# Reading a nanobody interface with an MmcQ/YjbR family protein

The starting design is a 125-residue nanobody that sits against a largely helical face of its target, a bacterial MmcQ/YjbR family DNA-binding protein. All structures and binding outcomes here are computational estimates, and none has been measured.

Target sequence: MVTRSDVLRYAEENYKTISEHLWDKFPSYEVLRHKHNKKWYAIIMNVPKNKVGLEGDEVIDILDIKCEPEMVAPLSSREGFSRAYHMNKEHWLTVILDGTVSDEEIYSLIDTSYEMTK

Starting nanobody: QVQLVESGGGSVQAGGSLRLSCVASGDTSRIKYSGWFRQAPGKEREGVAALNTILRFPYYADSVKGRFTVSLDNAKNTVYLQMNSLKPEDTALYYCAAALKVRTGRLKPEVYDYWGQGTQVTVSA

The predicted pose of the binder on its target:
């Protein structure tokens, strides 16, 4: 199961990214972005389940990644994915960090988003 | 090291079908993308289809969308290209390729690290 901490460690180890807290009102939101062009490639948020198509009020961690428009609709219909929370729904995708999406898939999505935004 | 061996090429009349296979051996767990390319005489090698092997997500050139399907059998380390409704302009030497890194431009040959020898596909009118 990939956690928020695992995502942050992956980004630091592989891309030298240190996350940023860009909203005082959402201190747990963490942005991963490129140093050279300031483009965002991932955002970690904690949201109630009912904000991402699940039942209940339990707060869970989600990962938003930038995704090619042709991938958004097909992937968003798979278990553990949702239409992007907060971000542009044509170019971003939400991954629920509850173990449903495999480690390999999550890291592949992060890598793809990073490469797209270079 | 990764080795790729294509098979399934041949001659077929227009409207027919062929299925190409690409068997991967060696360090296959590191493959992130599999791709199919083709080269007709006097032309540059062009991307036909690609597959993100982790997400199982396919990509196609506009010229083959709806006619070609790429798929993966992990147990056999084999990537397939099913080619339906073949046209004379599909005639080419078809290559299998593998990439060990996630890249944009997955239908561009320069992002692929390993290549097969090619298998000939000939489509007659």
């Amino acid at each position: 199961m990939v956690t928020r901490s695992d995502v942050l460690r992956y980004a630091e180890e592989n891309y030298k990214t240190i996350s940023e807290h860009l909203w005082d009102k959402f201190p747990s939101y963490e942005v991963l972005r490129h140093k050279h062009n300031k483009k965002w490639y991932a955002i970690i948020m904690n949201v109630p389940k009912n904000k991402v198509g699940l039942e209940g009020d339990e707060v869970i961690d989600i990962l938003d990644i930038k995704c090619e428009p042709e991938m958004v609709a097909p992937l968003s219909s798979r278990e553990g994915f949702s239409r992007a929370y907060h971000m542009n729904k044509e170019h971003w995708l939400t991954v629920i960090l509850d173990g449903t999406v495999s480690d390999e898939e999550i890291y592949s999505l992060i890598d793809t988003s990073y490469e797209m935004t270079k | 090291q990764v080795q790729l061996v294509e098979s399934g090429g041949g001659s077929v009349q227009a409207g027919g079908s062929l299925r190409l296979s690409c068997v991967a051996s060696g360090d296959t767990s590191r493959i992130k993308y599999s791709g199919w390319f083709r080269q007709a005489p006097g032309k540059e090698r062009e991307g036909v289809a690609a597959l993100n092997t982790i997400l199982r997500f396919p990509y196609y050139a506009d010229s083959v969308k709806g006619r070609f399907t790429v798929s993966l059998d992990n147990a056999k380390n084999t990537v397939y290209l099913q080619m339906n409704s073949l046209k004379p302009e599909d005639t080419a030497l078809y290559y299998c390729a593998a990439a060990l890194k996630v890249r944009t431009g997955r239908l561009k040959p320069e992002v692929y690290d390993y290549w097969g020898q090619g298998t000939q596909v000939t489509v007659s009118a």

Numbering runs sequentially along each chain, without an antibody scheme. In the nanobody's CDR2, Asn52 hydrogen-bonds to target Ser108, while Ile54, Leu55 and Phe57 lie against the helices. In CDR3, Val102 and Thr104 rest on the helix carrying target Asp111, Thr112 and Glu115, and Arg106 forms a salt bridge with Glu68 in a target loop.

Substitutions are always in the nanobody, and the contact partners named are the target's. Each variant is built on and compared with the reference, meaning the best design so far.

## 1. Y33I/F57R/R103A

Phe57 packs against target Met71 and Pro74, while Tyr33 in CDR1 grazes Thr112 and Arg103 in CDR3 grazes Glu115. Together, the substitutions decrease predicted affinity.

Arg57 forms salt bridges with Glu68 and Glu70 and keeps Met71, but leaves Pro74. Leu55 also loses its backbone hydrogen bond to target Arg78. Exposed charge pairs may be poor compensation for nonpolar packing.

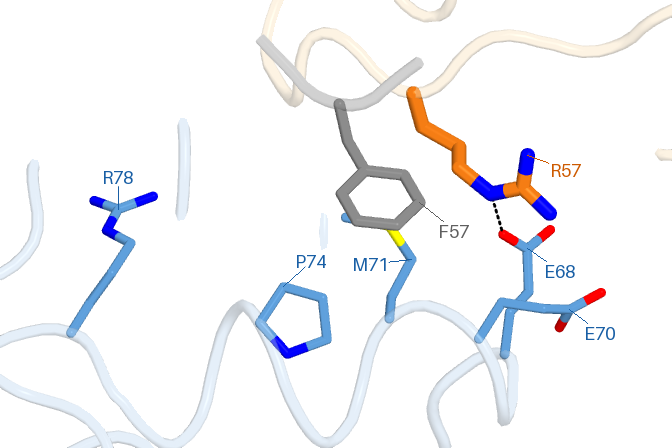
F57R beside target Glu68, Glu70, Met71 and Pro74, with the old side chain gray, the new one orange and target residues blue. Throughout, dashed lines are the polar contacts of just the one model drawn; only those that persist from model to model count as bonds in the text.

## 2. Y33K/I54E/T104P

Ile54 lies against target Glu104, Glu105 and Ser108, Thr104 meets Glu115, and Tyr33 brushes Thr112. The model estimates that this combination greatly diminishes binding.

No reliable pose emerges. Plausibly, the nanobody's new Glu54 is repelled by the target glutamates, and proline may distort CDR3.

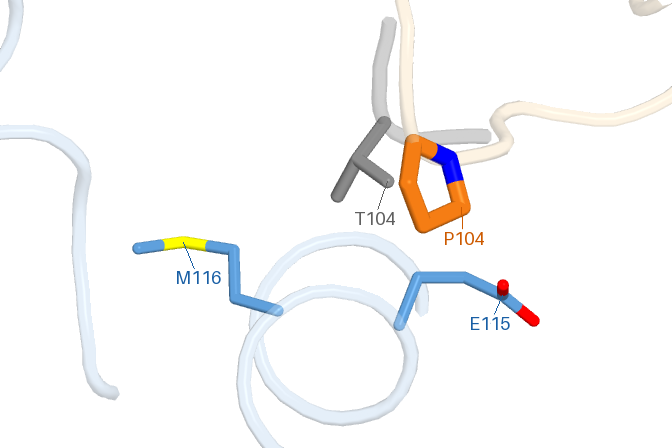
T104P overlaid on the reference pose, near target Glu115 and Met116.

## 3. Y33H/V102I/R103I

Val102 rests on target Asp111 and Thr112, whereas Tyr33 and Arg103 make only glancing contact. Modeling suggests that the binder retains about the same affinity.

Ile102 keeps valine's partners, and neither His33 nor Ile103 holds a contact. Positions 33 and 103 appear peripheral, and 102 accepts a slightly larger branched side chain.

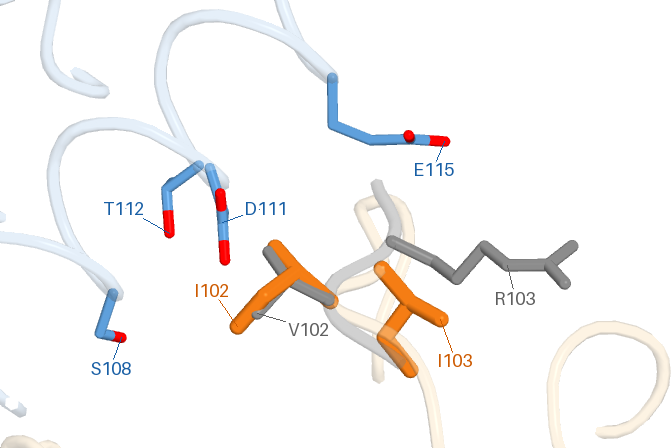
V102I and R103I near target Asp111, Thr112 and Glu115.

## 4. Y33H/L55F/F57K

Leu55 packs on target Glu105 and Leu109, and its backbone bonds to Arg78. Phe57 covers Met71 and Pro74, and Tyr33 skims Thr112. These changes sharply decrease predicted affinity.

The binder cannot be placed with confidence. Since His33 was tolerated in variant 3, suspicion falls on CDR2: phenylalanine may fit leucine's space badly, and lysine puts charge on a nonpolar patch.

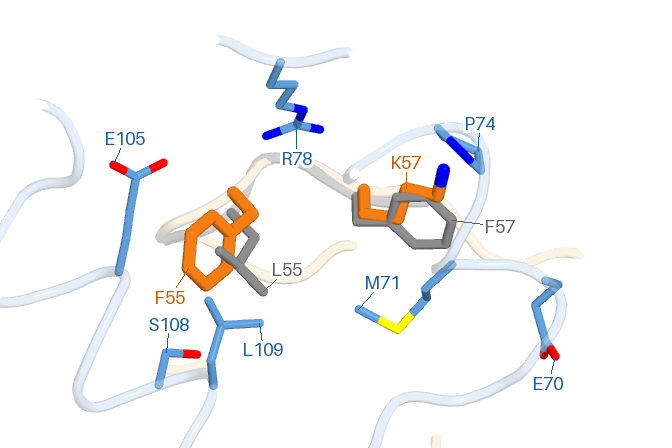
L55F and F57K overlaid on the reference pose, near target Met71, Pro74, Arg78 and Leu109.

## 5. I54H/L55W/F57M

Ile54, Leu55 and Phe57 together span the target from Glu104 and Leu109 across to Met71 and Pro74. The model estimates much weaker binding with all three replaced.

There is no dependable pose to inspect. Tryptophan and methionine are still hydrophobic, which hints that shape matters as well as greasiness.

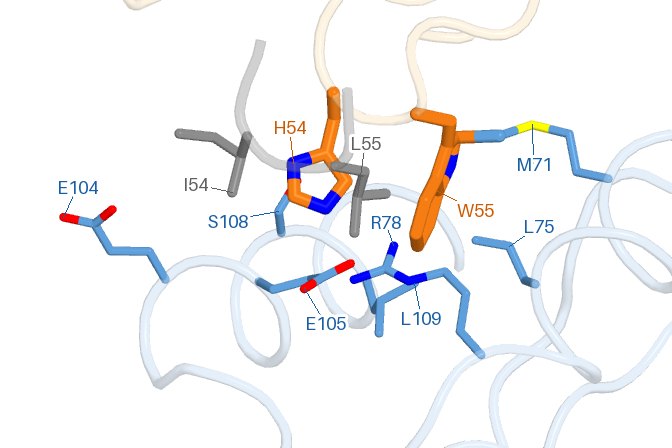
L55W and I54H near target Arg78, Glu104, Glu105 and Leu109.

## 6. R56F/F57W/R106N

Arg56 only brushes target Arg78, Phe57 sits on Met71 and Pro74, and Arg106 pairs with Glu68. Modeling suggests that the binder loses affinity.

Trp57 keeps phenylalanine's partners and adds Glu70, but Phe56 and Asn106 make no stable contact. The missing salt bridge is a likely cost, although it is not isolated here.

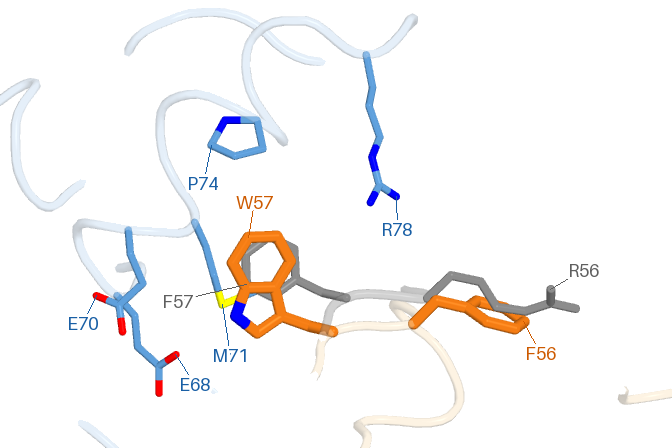
F57W and R56F near target Glu70, Met71, Pro74 and Arg78.

## 7. Y59S/V102P/R106N

Tyr59 in CDR2 lightly touches target Glu68 and Met71, Val102 lies on Asp111 and Thr112, and Arg106 bridges to Glu68. The change decreases predicted affinity.

Pro102 preserves the packing, but Ser59 and Asn106 lose touch with the target, and Asn52's hydrogen bond disappears. The shorter side chains probably leave Glu68 without a partner.

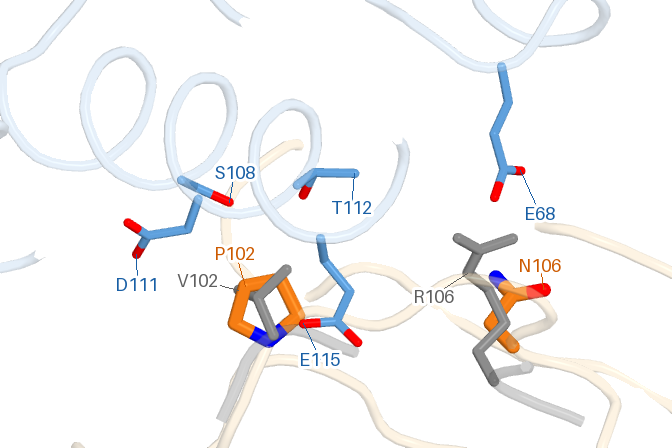
V102P and R106N near target Glu68, Asp111 and Thr112.

## 8. Y59V/R106S

Both Tyr59 and Arg106 face target Glu68, the first loosely and the second through a salt bridge. The model estimates that this pair diminishes binding.

Val59 just grazes Glu70, and Ser106 has no lasting contact. As tyrosine's contacts were marginal, losing arginine's reach and charge is the likelier cause.

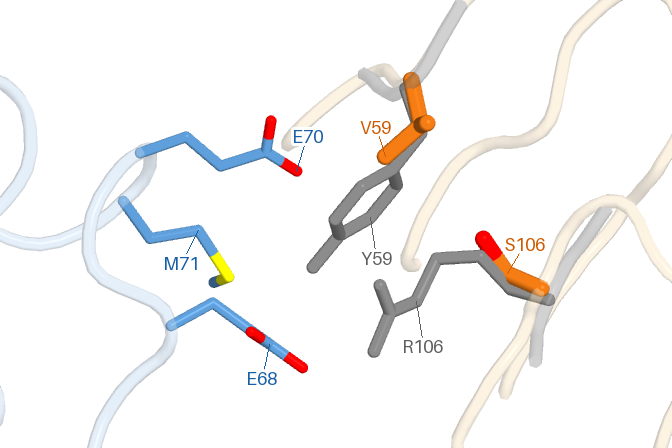
Y59V and R106S near target Glu68, Glu70 and Met71.

## 9. V102S/R106Y

Val102 contacts target Asp111 and Thr112, and Arg106 pairs with Glu68. Modeling suggests a loss of affinity.

Ser102 keeps only Asp111, and Asn52 loses its bond to Ser108. Tyr106 reaches Glu68 but brings no positive charge, so simply touching that glutamate may not be enough.

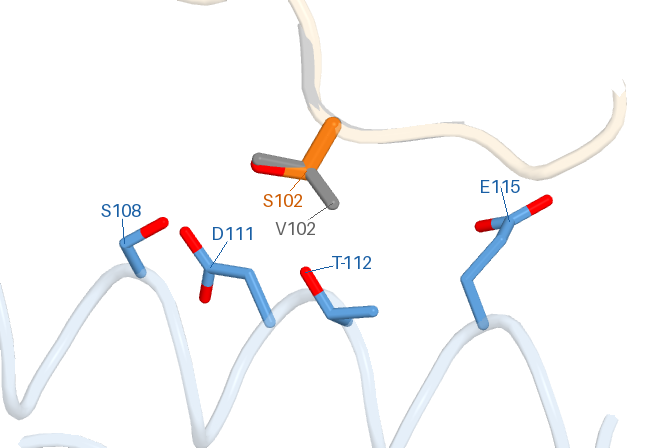
V102S near target Asp111 and Thr112.

## 10. I54V/F57G

Ile54 rests against target Glu104, Glu105 and Ser108, and Phe57 against Met71 and Pro74. Shortening both greatly decreases predicted affinity.

No trustworthy pose results. Glycine removes a whole ring and loosens the backbone, so it is the stronger suspect, though valine cannot be cleared.

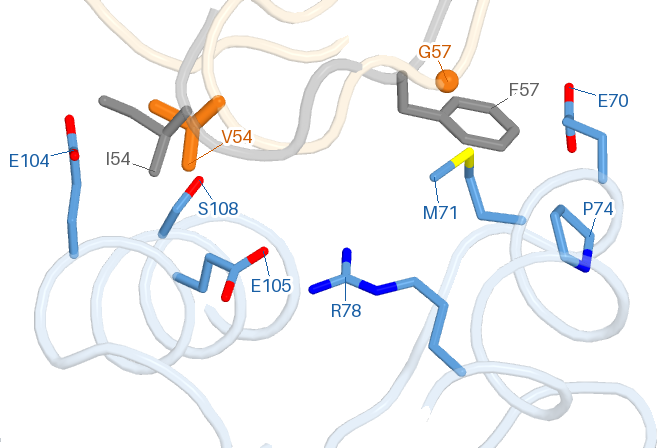
I54V and F57G near target Met71, Pro74, Glu105 and Ser108.

## 11. V102T/T104I

In CDR3, Val102 lies on target Asp111 and Thr112, and Thr104 on Glu115. The model estimates that the pair boosts binding, and this variant becomes the reference.

Thr102 keeps valine's contacts and adds Glu115, while Ile104 extends to Met116. Threonine offers a valine-like shape with a hydroxyl for polar surroundings, and isoleucine suits methionine. Either or both could explain the gain.

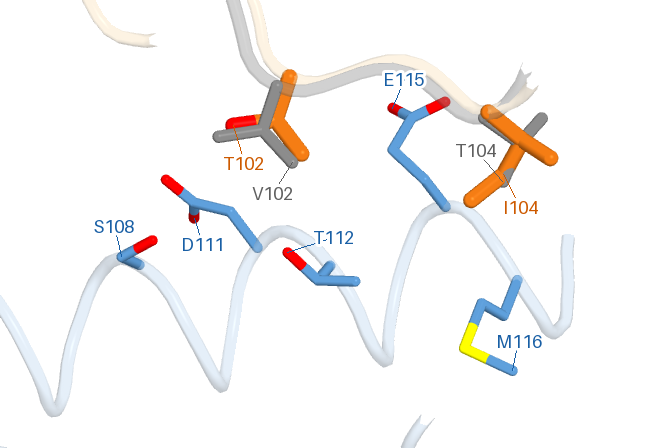
V102T and T104I near target Asp111, Thr112, Glu115 and Met116.

## 12. R56I/Y59F/A99L

In the new reference, Tyr59 packs against and hydrogen-bonds to target Glu68. Arg56 skims Arg78, and Ala99 in CDR3 has no steady contact. Modeling suggests that the binder gains affinity, so all three substitutions carry forward.

Ile56 makes a backbone hydrogen bond to Arg78, Phe59 settles on Glu70 and Met71, and Phe57 adds Leu75. Leu99 stays off the target, and Asn52's bond is lost. Removing a positive charge beside Arg78 and extending the nonpolar packing may let CDR2 sit more snugly.

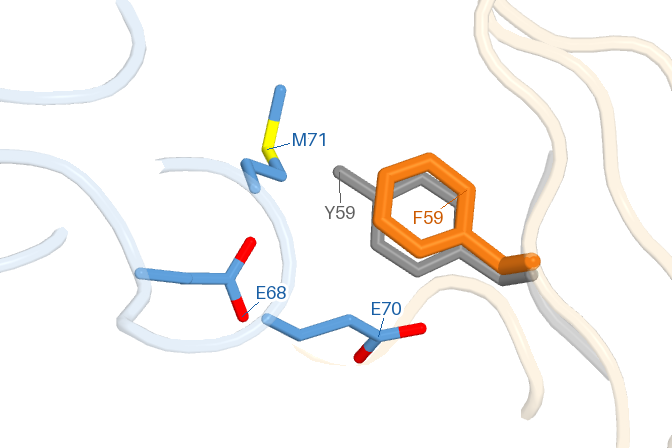
Y59F near target Glu68, Glu70 and Met71.

## 13. L55D/F57W/I104N

Leu55 contacts target Arg78, Glu105 and Leu109. Phe57 covers Met71, Pro74 and Leu75, and Ile104 meets Glu115 and Met116. The substitutions sharply decrease predicted affinity.

The pose becomes uncertain. Trp57 still docked in variant 6, so likelier causes are aspartate beside Glu105 and Leu109, and polar asparagine against Met116.

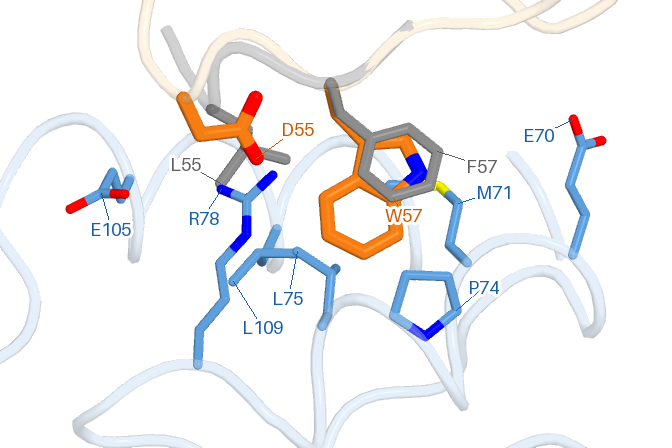
F57W and L55D overlaid on the reference pose, near target Met71, Pro74, Glu105 and Leu109.

## 14. S29F/K101R/G105D

Ser29 in CDR1 and Lys101 and Gly105 in CDR3 have no stable target contacts. The model estimates that replacing them boosts binding, making this the reference.

None of the new side chains holds a contact either, but Asn52 regains its bond to Ser108 and Ile104 picks up Glu68. An effect on loop shape is possible, though direct contacts do not explain the gain.

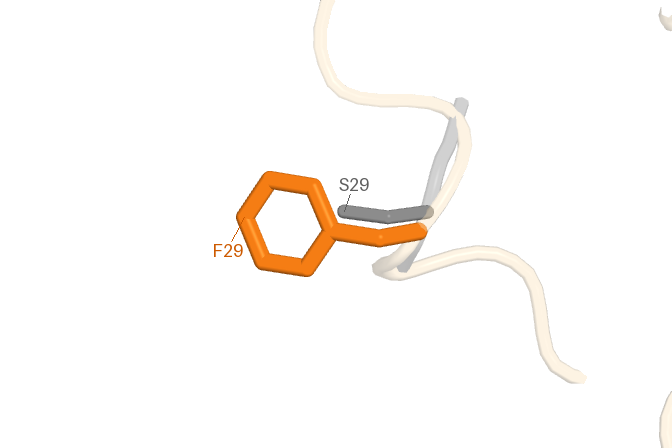
S29F, with no target residue close enough to be drawn.

## 15. T102Y/R106Y

Thr102 sits on target Asp111, Thr112 and Glu115, and Arg106 bridges to Glu68. Modeling suggests a large loss of affinity.

Tyr102 keeps Asp111 and reaches Ser108, abandoning Thr112 and Glu115. Tyr106 hydrogen-bonds to Glu68, while Ile104 loses that residue. The ring seems too bulky for position 102, and a neutral bond at 106 is probably no match for the salt bridge.

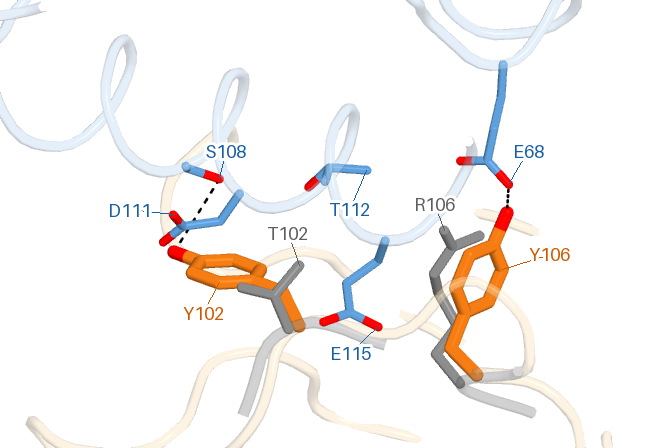
T102Y and R106Y near target Glu68, Ser108, Asp111 and Thr112.

## 16. I56R/F59Y/T102V

This restores three starting residues. Ile56 currently bonds through its backbone to target Arg78, Phe59 lies on Glu70 and Met71, and Thr102 on Asp111, Thr112 and Glu115. The reversion decreases predicted affinity.

Arg56 gives up the backbone bond, Tyr59 trades Glu70 for a hydrogen bond to Glu68, Phe57 loses Leu75, and Ile104 loses Glu68. Val102 keeps all of threonine's partners, which points toward the CDR2 changes.

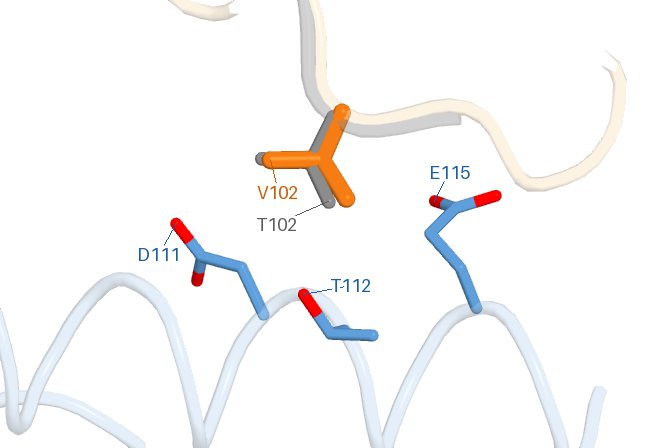
T102V near target Asp111, Thr112 and Glu115.

## 17. I54H/F59H/I104S

Ile54 packs on target Glu104, Glu105 and Ser108, Phe59 on Glu70 and Met71, and Ile104 on Glu68, Glu115 and Met116. The model estimates greatly diminished binding.

His54 keeps only Glu104, His59 keeps only Met71, and Ser104 merely brushes Glu68. These more polar side chains appear to thin the packing across the interface.

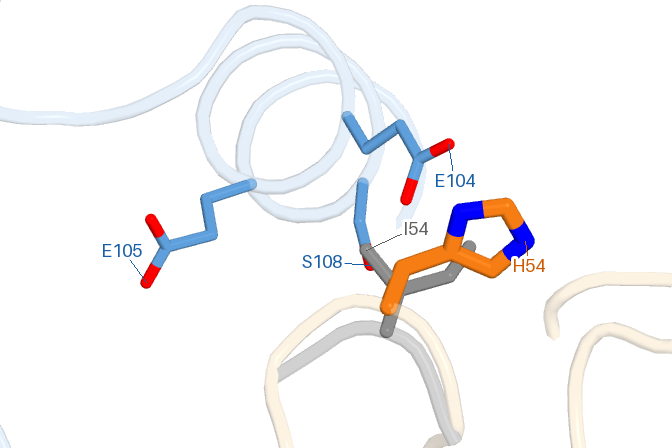
I54H near target Glu104, Glu105 and Ser108.

## 18. I54H/L55N/F59L

Ile54 and Leu55 lie along the helix bearing target Glu105 and Leu109, and Phe59 rests on Glu70 and Met71. Modeling suggests that the binder loses much of its affinity.

No convincing pose is found. His54 still docked in variant 17, so polar Asn55 facing Leu109 may be the added problem, though Leu59 could contribute.

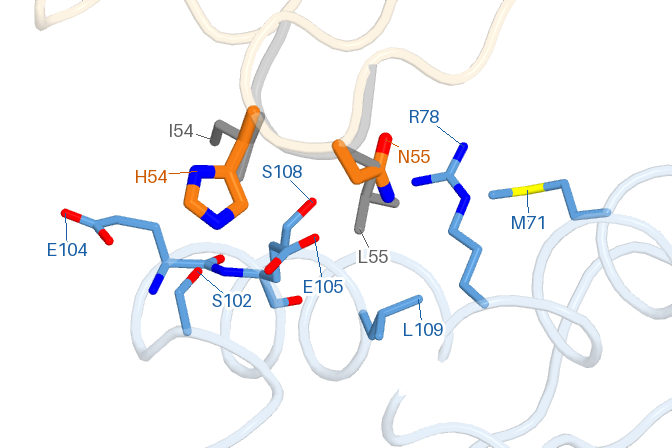
L55N and I54H overlaid on the reference pose, near target Arg78, Glu104, Glu105 and Leu109.

## What this target favors

The best design is variant 14, which carries S29F/R56I/Y59F/A99L/K101R/V102T/T104I/G105D. It has a confidently modeled interface and is predicted to bind far better than the start.

Final nanobody: QVQLVESGGGSVQAGGSLRLSCVASGDTFRIKYSGWFRQAPGKEREGVAALNTILIFPFYADSVKGRFTVSLDNAKNTVYLQMNSLKPEDTALYYCAALLRTRIDRLKPEVYDYWGQGTQVTVSA

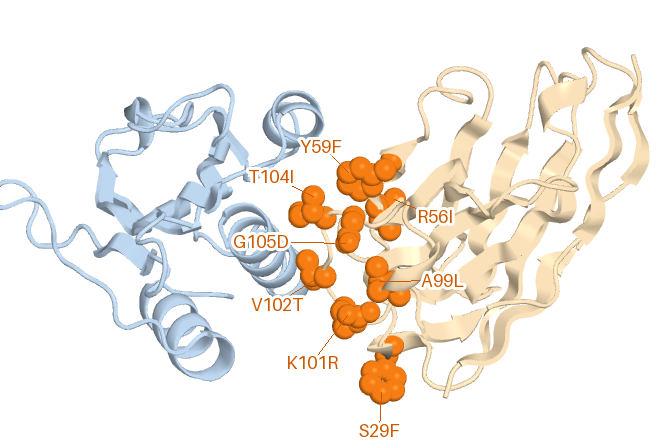
The final complex, with the target pale blue, the binder pale orange and the side chains that differ from the start as orange spheres.

The predictions favor a hydrophobic CDR2: Ile54 and Leu55 against the helix carrying target Glu105 and Leu109, Phe57 and Phe59 around Met71, and Ile56 with its backbone bonded to Arg78. In CDR3, they favor a compact, branched residue such as threonine at 102, isoleucine at 104 reaching Met116, and arginine at 106 pairing with Glu68. Positions 33 and 103 look more forgiving.

Although the site is rich in glutamates, the models argue against trading that packing for charged or polar side chains. They also disfavor larger rings at 55, a ring at 102, and losing Arg106. Every variant that changes Ile54, Leu55, Phe57 or Arg106 has lower predicted affinity, but substitutions always come in groups, so each position's share remains an inference.